Designing a minibinder against a DUF3299 protein

The target is a DUF3299 domain-containing protein from Imperialibacter.

Target sequence: MLQLVLGFALFVSPLQSPSLWKVFEGVRFESKYIDEEKASFYIPQFDDGLLQMDGKKYIIKGYYLPIDLSPKGIVLSRYPMATCFFCGEAGPESVMMIFPTEKLEGLKMDDELTFEGTLKLNDDDVYQLSFILTDAKRL

Starting minibinder sequence: NKEIMEKMAAAQEALKKGLKELADLQKAKKGQLGSKAVRAELISKLQHILLDFKDAMREIKKMQ

Structure prediction before any mutation:
Amino acid sequence: MLQLVLGFALFVSPLQSPSLWKVFEGVRFESKYIDEEKASFYIPQFDDGLLQMDGKKYIIKGYYLPIDLSPKGIVLSRYPMATCFFCGEAGPESVMMIFPTEKLEGLKMDDELTFEGTLKLNDDDVYQLSFILTDAKRL
Amino acid sequence: NKEIMEKMAAAQEALKKGLKELADLQKAKKGQLGSKAVRAELISKLQHILLDFKDAMREIKKMQ
């Protein structure tokens, strides 16, 4: 009985979710001038595979970026912006807006944070980032 | 190798400078984050900073 339970747990417990950051690498951005804002924005082009992920729960790990773009949100970066210039090509696809379920305090640049929340893909609201995690619980 | 390292350092400095300027801007706009215009300005600037960095890193990769 105990061995079967342990064996079953071993078969299912080490499920490693693909990094959302890796999924976002494939997203292309098109520049669009928004007359009301007198500015250009980069609008993501989501394929069907990514759109099927919209509204589902995911875990993401990243680094705190101390840039306030929203009263209740924080910005999470794929890369530690103070130190990681060898890790890749940071772009619009490597930052994400996180709306935590509870206020976070004492955060400093490049603090490593992990969240579980609901993915929201944004291609039509220039007042938010392209990738959003809502109802995000800090793990 | 030396040229690549110098260009990477320059790209890093430009990214850090851009992020600092963005942080200064959002501090100057503190209390106004409810404004769509303020959020749009901050988001547009962040997108441009990151794309400039990505473009610089892509050019450096071509040298390898």

All the structures and binding effects described here are computed predictions, not measurements.

The first design makes the change K16R in the binder's first helix, where Lys16 only grazes the target's Ala82. The complex is predicted to form about as readily as before. Arg16 finds no lasting partner, although the binder's Phe53 picks up the target's Cys87. Trading one long, positive side chain for another probably matters little at the edge of the interface. The starting design remains the parent sequence, the best so far and the one on which the next change is made.

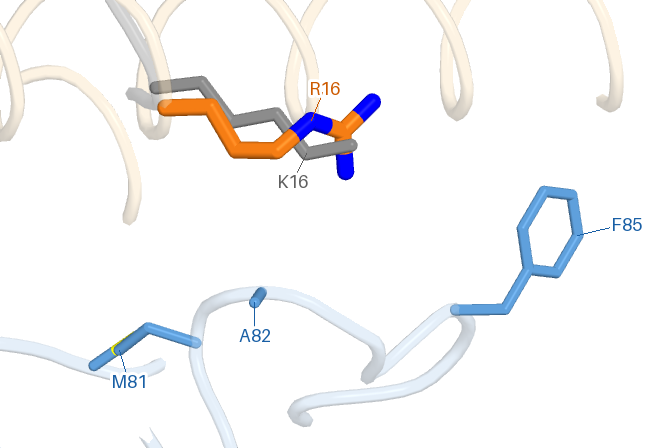
K16R near the target's Met81, Ala82 and Phe85, with the old side chain in gray, the new one in orange and target residues in blue. Throughout, dashed lines are the polar contacts of just the one model drawn; the text follows the consensus of the predictions, so the two can differ.

Next is I43V in the second helix, where Ile43 rests against the target's Tyr127, Gln128 and Leu129. Predicted binding is essentially unaffected, and the parent sequence stays. Valine, one carbon smaller, keeps the first two partners and lets go of Leu129, which the binder's Leu46 takes up. That handover may explain why the trim is tolerated.

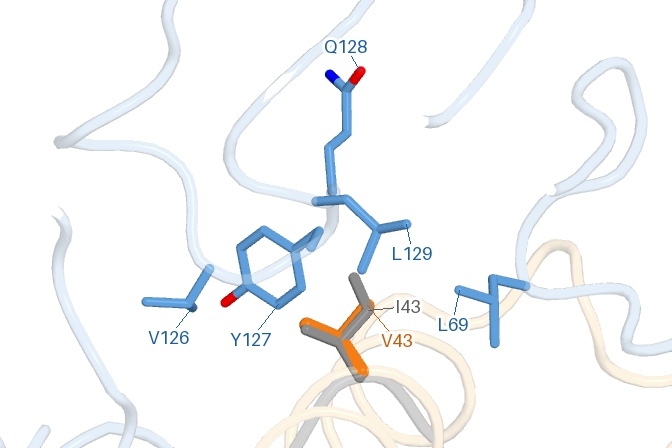
I43V beside the target's Tyr127, Gln128 and Leu129.

A40E changes a second-helix alanine that sits against the target's Glu37, Phe41 and Tyr127. One would expect this variant to bind far more weakly than the parent sequence, so it is set aside. No reliable bound arrangement emerges. A plausible reason is that glutamate crowds a snug site while bringing a negative charge close to Glu37.

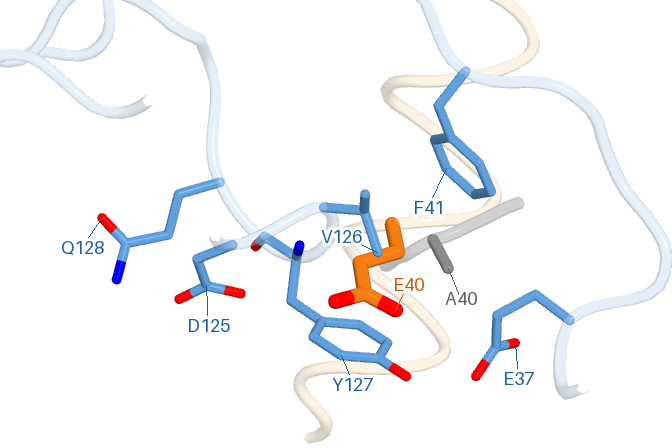
A40E laid onto the parent sequence's pose, near the target's Glu37, Phe41 and Tyr127.

K36R lies early in the second helix, where Lys36 leans on the target's Tyr127. With it in place, the binder roughly matches the parent sequence in predicted binding, and lysine stays. Arg36 meets the same tyrosine, suggesting that either long side chain can lie against the ring.

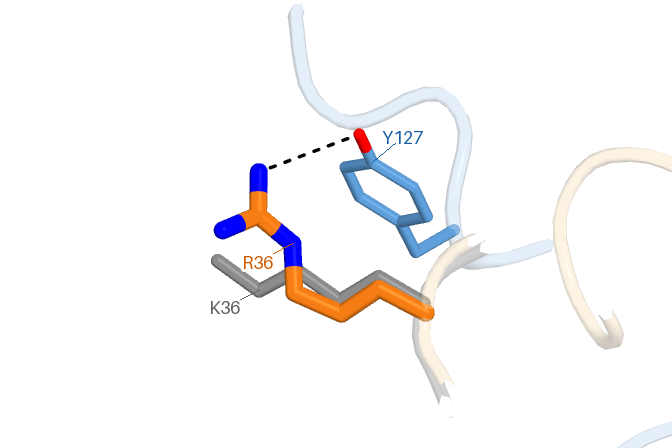
K36R next to the target's Tyr127.

A40W/I43V changes two neighbors on the second helix: Ala40, which touches the target's Glu37, Phe41 and Tyr127, and Ile43, which touches its Tyr127, Gln128 and Leu129. The complex is predicted to form far less readily, and the pair is dropped. The binder cannot be placed on the target with confidence. Since I43V alone is tolerated, tryptophan is the likely cause. Like glutamate, it may simply be too large for position 40.

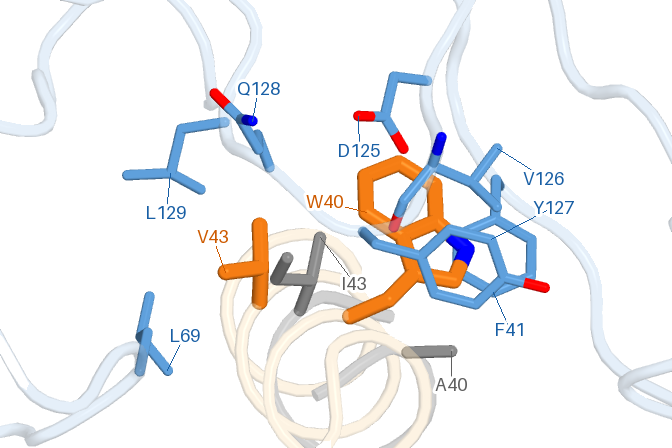
A40W/I43V laid onto the parent sequence's pose, among the target's Phe41, Tyr127, Gln128 and Leu129.

A9K/I43V pairs the same trim of Ile43, beside the target's Tyr127 to Leu129, with a change at first-helix Ala9, which has no stable target contact. Modelled binding is about the same, so neither change is kept for now. Val43 touches the target's Phe41, Tyr127 and Gln128. Lys9 finds nothing to hold, which probably explains why it adds nothing here.

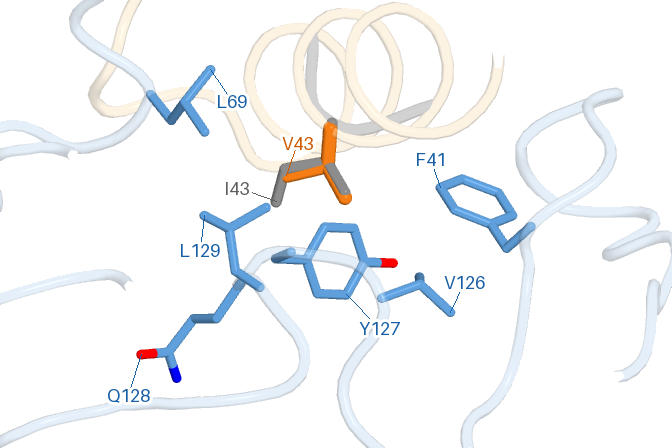
The I43V change of A9K/I43V, with the target's Phe41, Tyr127, Gln128 and Leu129.

L33Y sits in the loop between the binder's helices, where Leu33 contacts the target's Asp68 and Pro71. One would expect this variant to bind about as tightly as the parent sequence, which stays. Tyr33 keeps Asp68 but loses Pro71. Meanwhile the binder's Gln26 hydrogen bonds to the backbone of the target's Pro66, and binder residues Ile43 and Leu46 reach the target's Phe41 and Ile67, respectively. The gains and the loss may cancel.

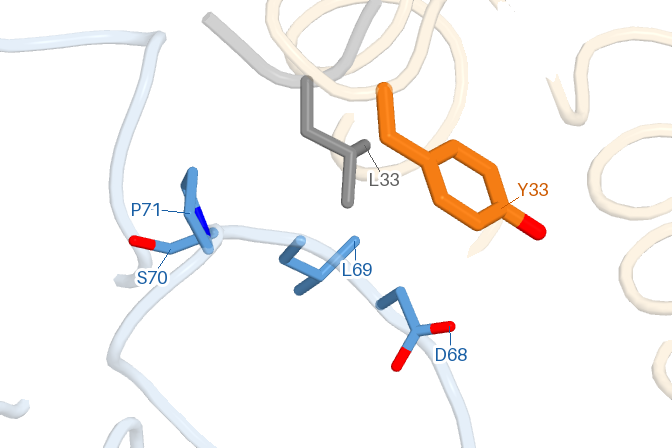
L33Y along the target loop from Asp68 to Pro71.

R39E/L51V alters two second-helix residues: Arg39, which lies against the target's Leu69, and Leu51, which meets its Tyr42 and Pro92. With both changes in place, the binder is predicted to underperform the parent sequence by a wide margin, and neither is kept. There is no trustworthy bound structure to inspect. Reversing a charge near the target's acidic Asp68 could hurt, as could shortening a hydrophobic contact, but this design cannot separate the two.

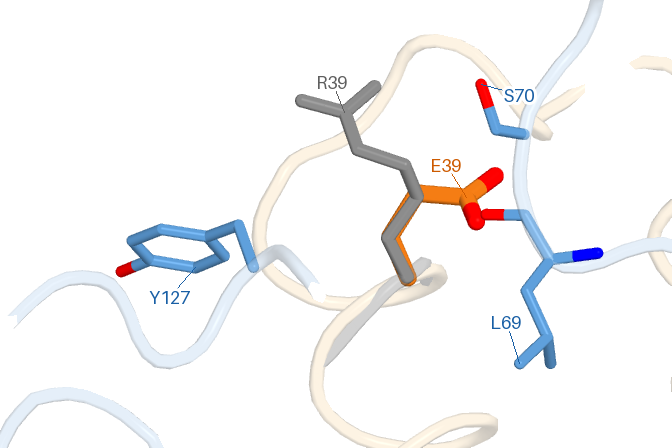
The R39E change of R39E/L51V laid onto the parent sequence's pose, near the target's Leu69, Ser70 and Tyr127.

Q12G/I43V removes the side chain of first-helix Gln12, which rests on the target's Phe85, and again shortens Ile43 beside the target's Tyr127 to Leu129. The complex is predicted to form more readily, and this design becomes the parent sequence. Gly12 only brushes Phe85, while Val43 touches the target's Phe41, Tyr127 and Gln128. The binder's Leu33 and Leu46 gain the target's Ser70 and Leu129, respectively. Because I43V alone is neutral, Q12G appears to make the difference, at least alongside valine. Glycine usually costs helix stability, but here it may give the Phe85 ring useful room.

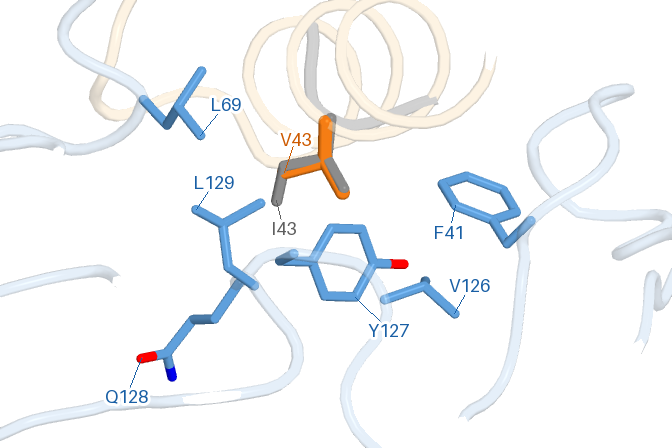
The I43V change of Q12G/I43V, with the target's Phe41, Tyr127, Gln128 and Leu129.

Q47W replaces a glutamine in the middle of the second helix that both lies against the target's Tyr42 and hydrogen bonds to its backbone. Predicted binding suffers badly, so Gln47 stays. The variant settles into no dependable position on the target. A bulky, rigid indole probably cannot fit where the slim amide makes its hydrogen bond.

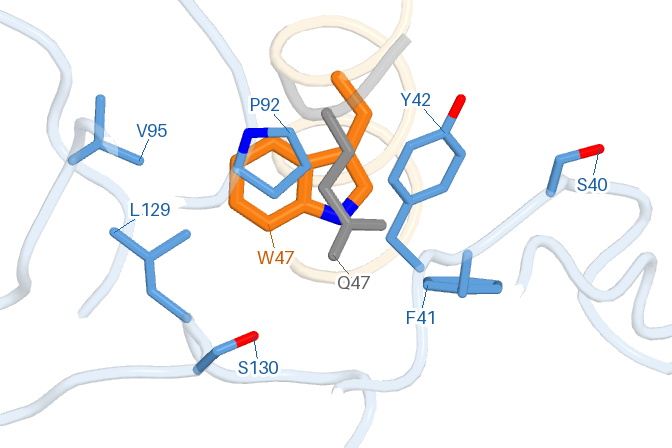
Q47W among the target's Phe41, Tyr42, Pro92 and Leu129.

L50S comes one turn further along, where Leu50 nestles against the target's Gly91, Pro92 and Val95. One would expect this variant to bind far more weakly than the parent sequence, and it is discarded. Ser50 still touches Gly91 and Pro92 but falls short of Val95. The binder's Phe53 loses the target's Ala90, and binder Gln26 trades the target's Asp68 for a hydrogen bond to the Pro66 backbone. A small, polar serine likely leaves a hydrophobic patch poorly filled.

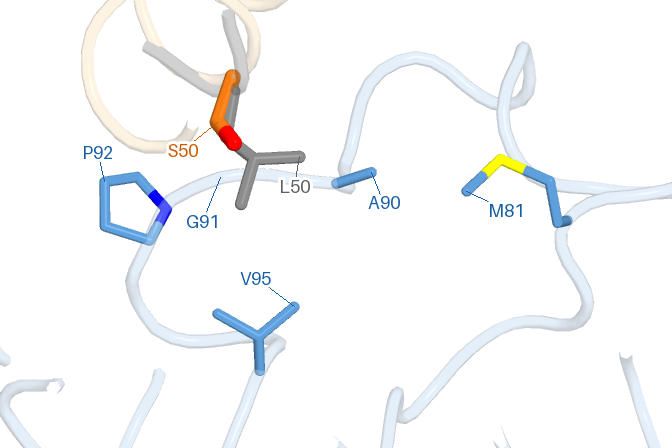
L50S facing the target's Gly91, Pro92 and Val95.

Q26R changes a first-helix glutamine that touches the target's Ile67 and Asp68 in the parent sequence. With arginine in place, the binder falls far below the parent sequence in predicted binding, so glutamine stays. Arg26 keeps both contacts and adds a salt bridge to Asp68. The binder's Leu33 loses that aspartate, while its Leu46 gains the target's Ile67. These contacts do not explain so large a drop, a reminder that a new salt bridge need not mean a better design.

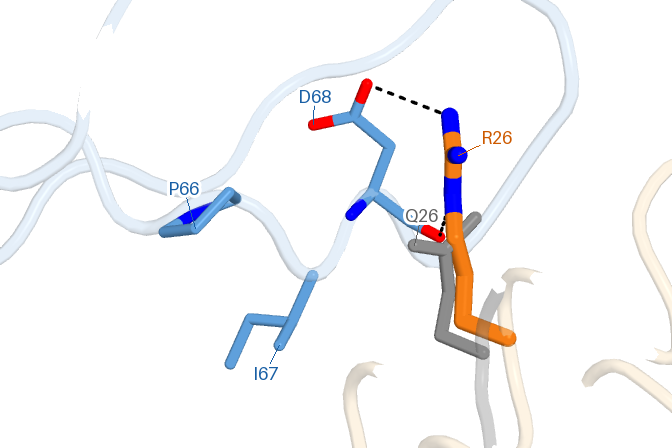
Q26R beside the target's Pro66, Ile67 and Asp68.

A9K is now made on the parent sequence carrying Gly12 and Val43, where Ala9 still has no lasting target contact. The complex is predicted to form more readily, and the change is carried forward. Lys9 now lies against the target's Phe85. The binder's Met5 and Leu15 reach the target's Phe86 and Cys87, respectively, and binder Lys16 hydrogen bonds to the backbone of the target's Cys84. This design differs from the neutral A9K/I43V only at position 12, so removing that glutamine may open a path for lysine's hydrocarbon stem to reach the ring.

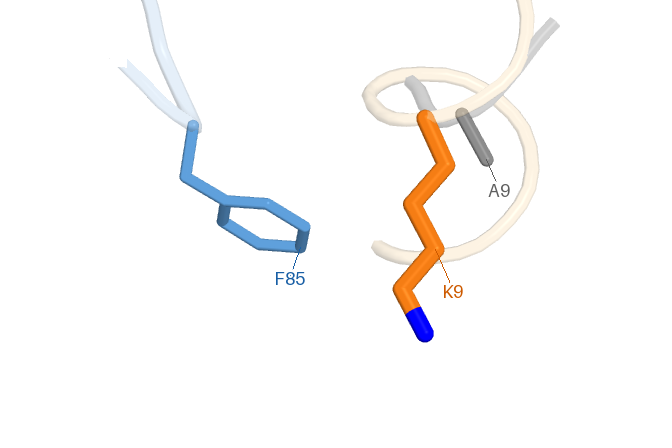
A9K next to the target's Phe85.

L51M changes the second-helix leucine that contacts the target's Tyr42 and Pro92. Predicted binding improves, and this becomes the parent sequence. Met51 keeps both partners and also reaches the target's Phe29. Methionine is longer and more flexible than leucine, which probably lets it cover more of this aromatic patch.

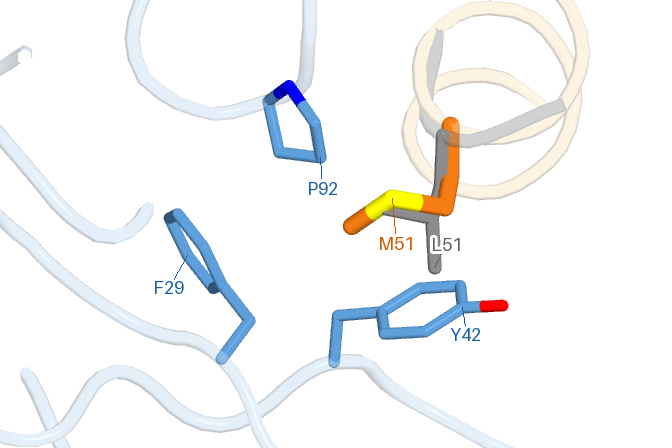
L51M with the target's Phe29, Tyr42 and Pro92.

M57D lies late in the second helix, where Met57 only skims the target's Gly88 and Glu89. One would expect this variant to bind about as tightly as the parent sequence, and it is not kept. Asp57 and the binder's Phe53 both touch the target's Phe86. Binder Lys61 forms a salt bridge with the target's Glu89, and binder Gln26 hydrogen bonds to the backbone of the target's Asp68. These additions bring no net benefit, perhaps because aspartate is a poor helix former.

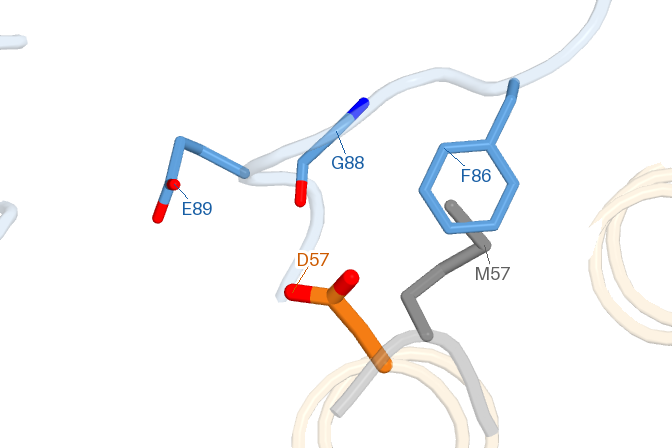
M57D near the target's Phe86, Gly88 and Glu89.

Q47R returns to the second-helix glutamine that rests on the target's Tyr42 and bonds to its backbone. With this change in place, the binder is predicted to greatly underperform the parent sequence, so Gln47 stays. Arg47 hydrogen bonds to the target backbone at Tyr42 and Gln128 but no longer packs against the tyrosine. The binder's Gln26, Leu33 and Ala40 lose the target's Ile67, Ser70 and Glu37, respectively. As with tryptophan, a larger side chain seems to disturb the fit.

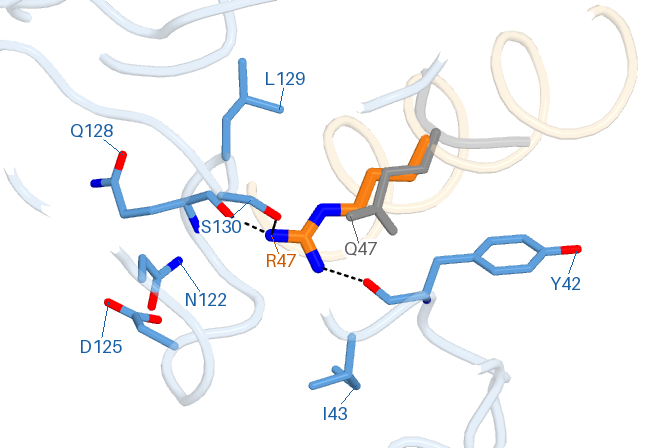
Q47R among the target's Tyr42, Asp125, Gln128 and Leu129.

The top-ranked design in the series is A9K/Q12G/I43V/L51M, which is predicted to bind far better than the start and has a confidently modelled interface.

Final sequence: NKEIMEKMKAAGEALKKGLKELADLQKAKKGQLGSKAVRAELVSKLQHILMDFKDAMREIKKMQ

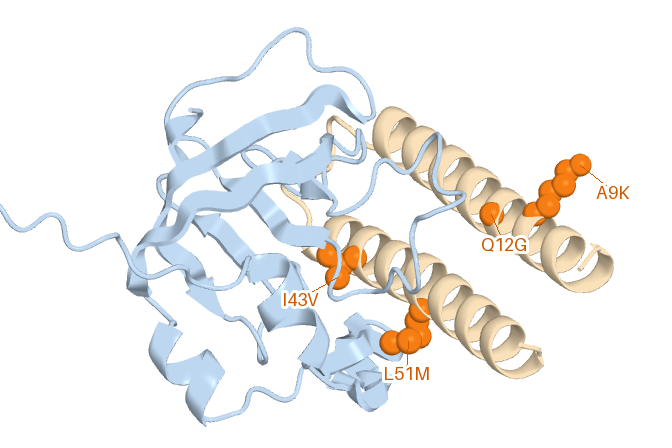
The whole final complex, with the target in pale blue, the binder in pale orange and the side chains that differ from the start as orange spheres.

The predictions favor a binder whose second helix carries most of the interface. They favor a small residue at binder position 40, against the target's Glu37, Phe41 and Tyr127, and glutamine at 47, where it both packs and hydrogen bonds with the target's Tyr42. Positions 50 and 51 do best with hydrophobic side chains of sufficient reach: leucine toward the target's Val95 and methionine toward its Phe29. Position 43 accepts isoleucine or valine, and positions 16, 33, 36 and 57 each tolerate the one alternative tried.

On the binder's first helix, the predictions favor glutamine over arginine at 26, and glycine at 12 together with lysine at 9 near the target's Phe85. The reason for that pairing is tentative, since in the final model it is the binder's Met5 that rests steadily on the ring. The changes to avoid are bulky or acidic residues at 40, larger residues at 47, a small polar residue at 50, arginine at 26, and the combination R39E/L51V.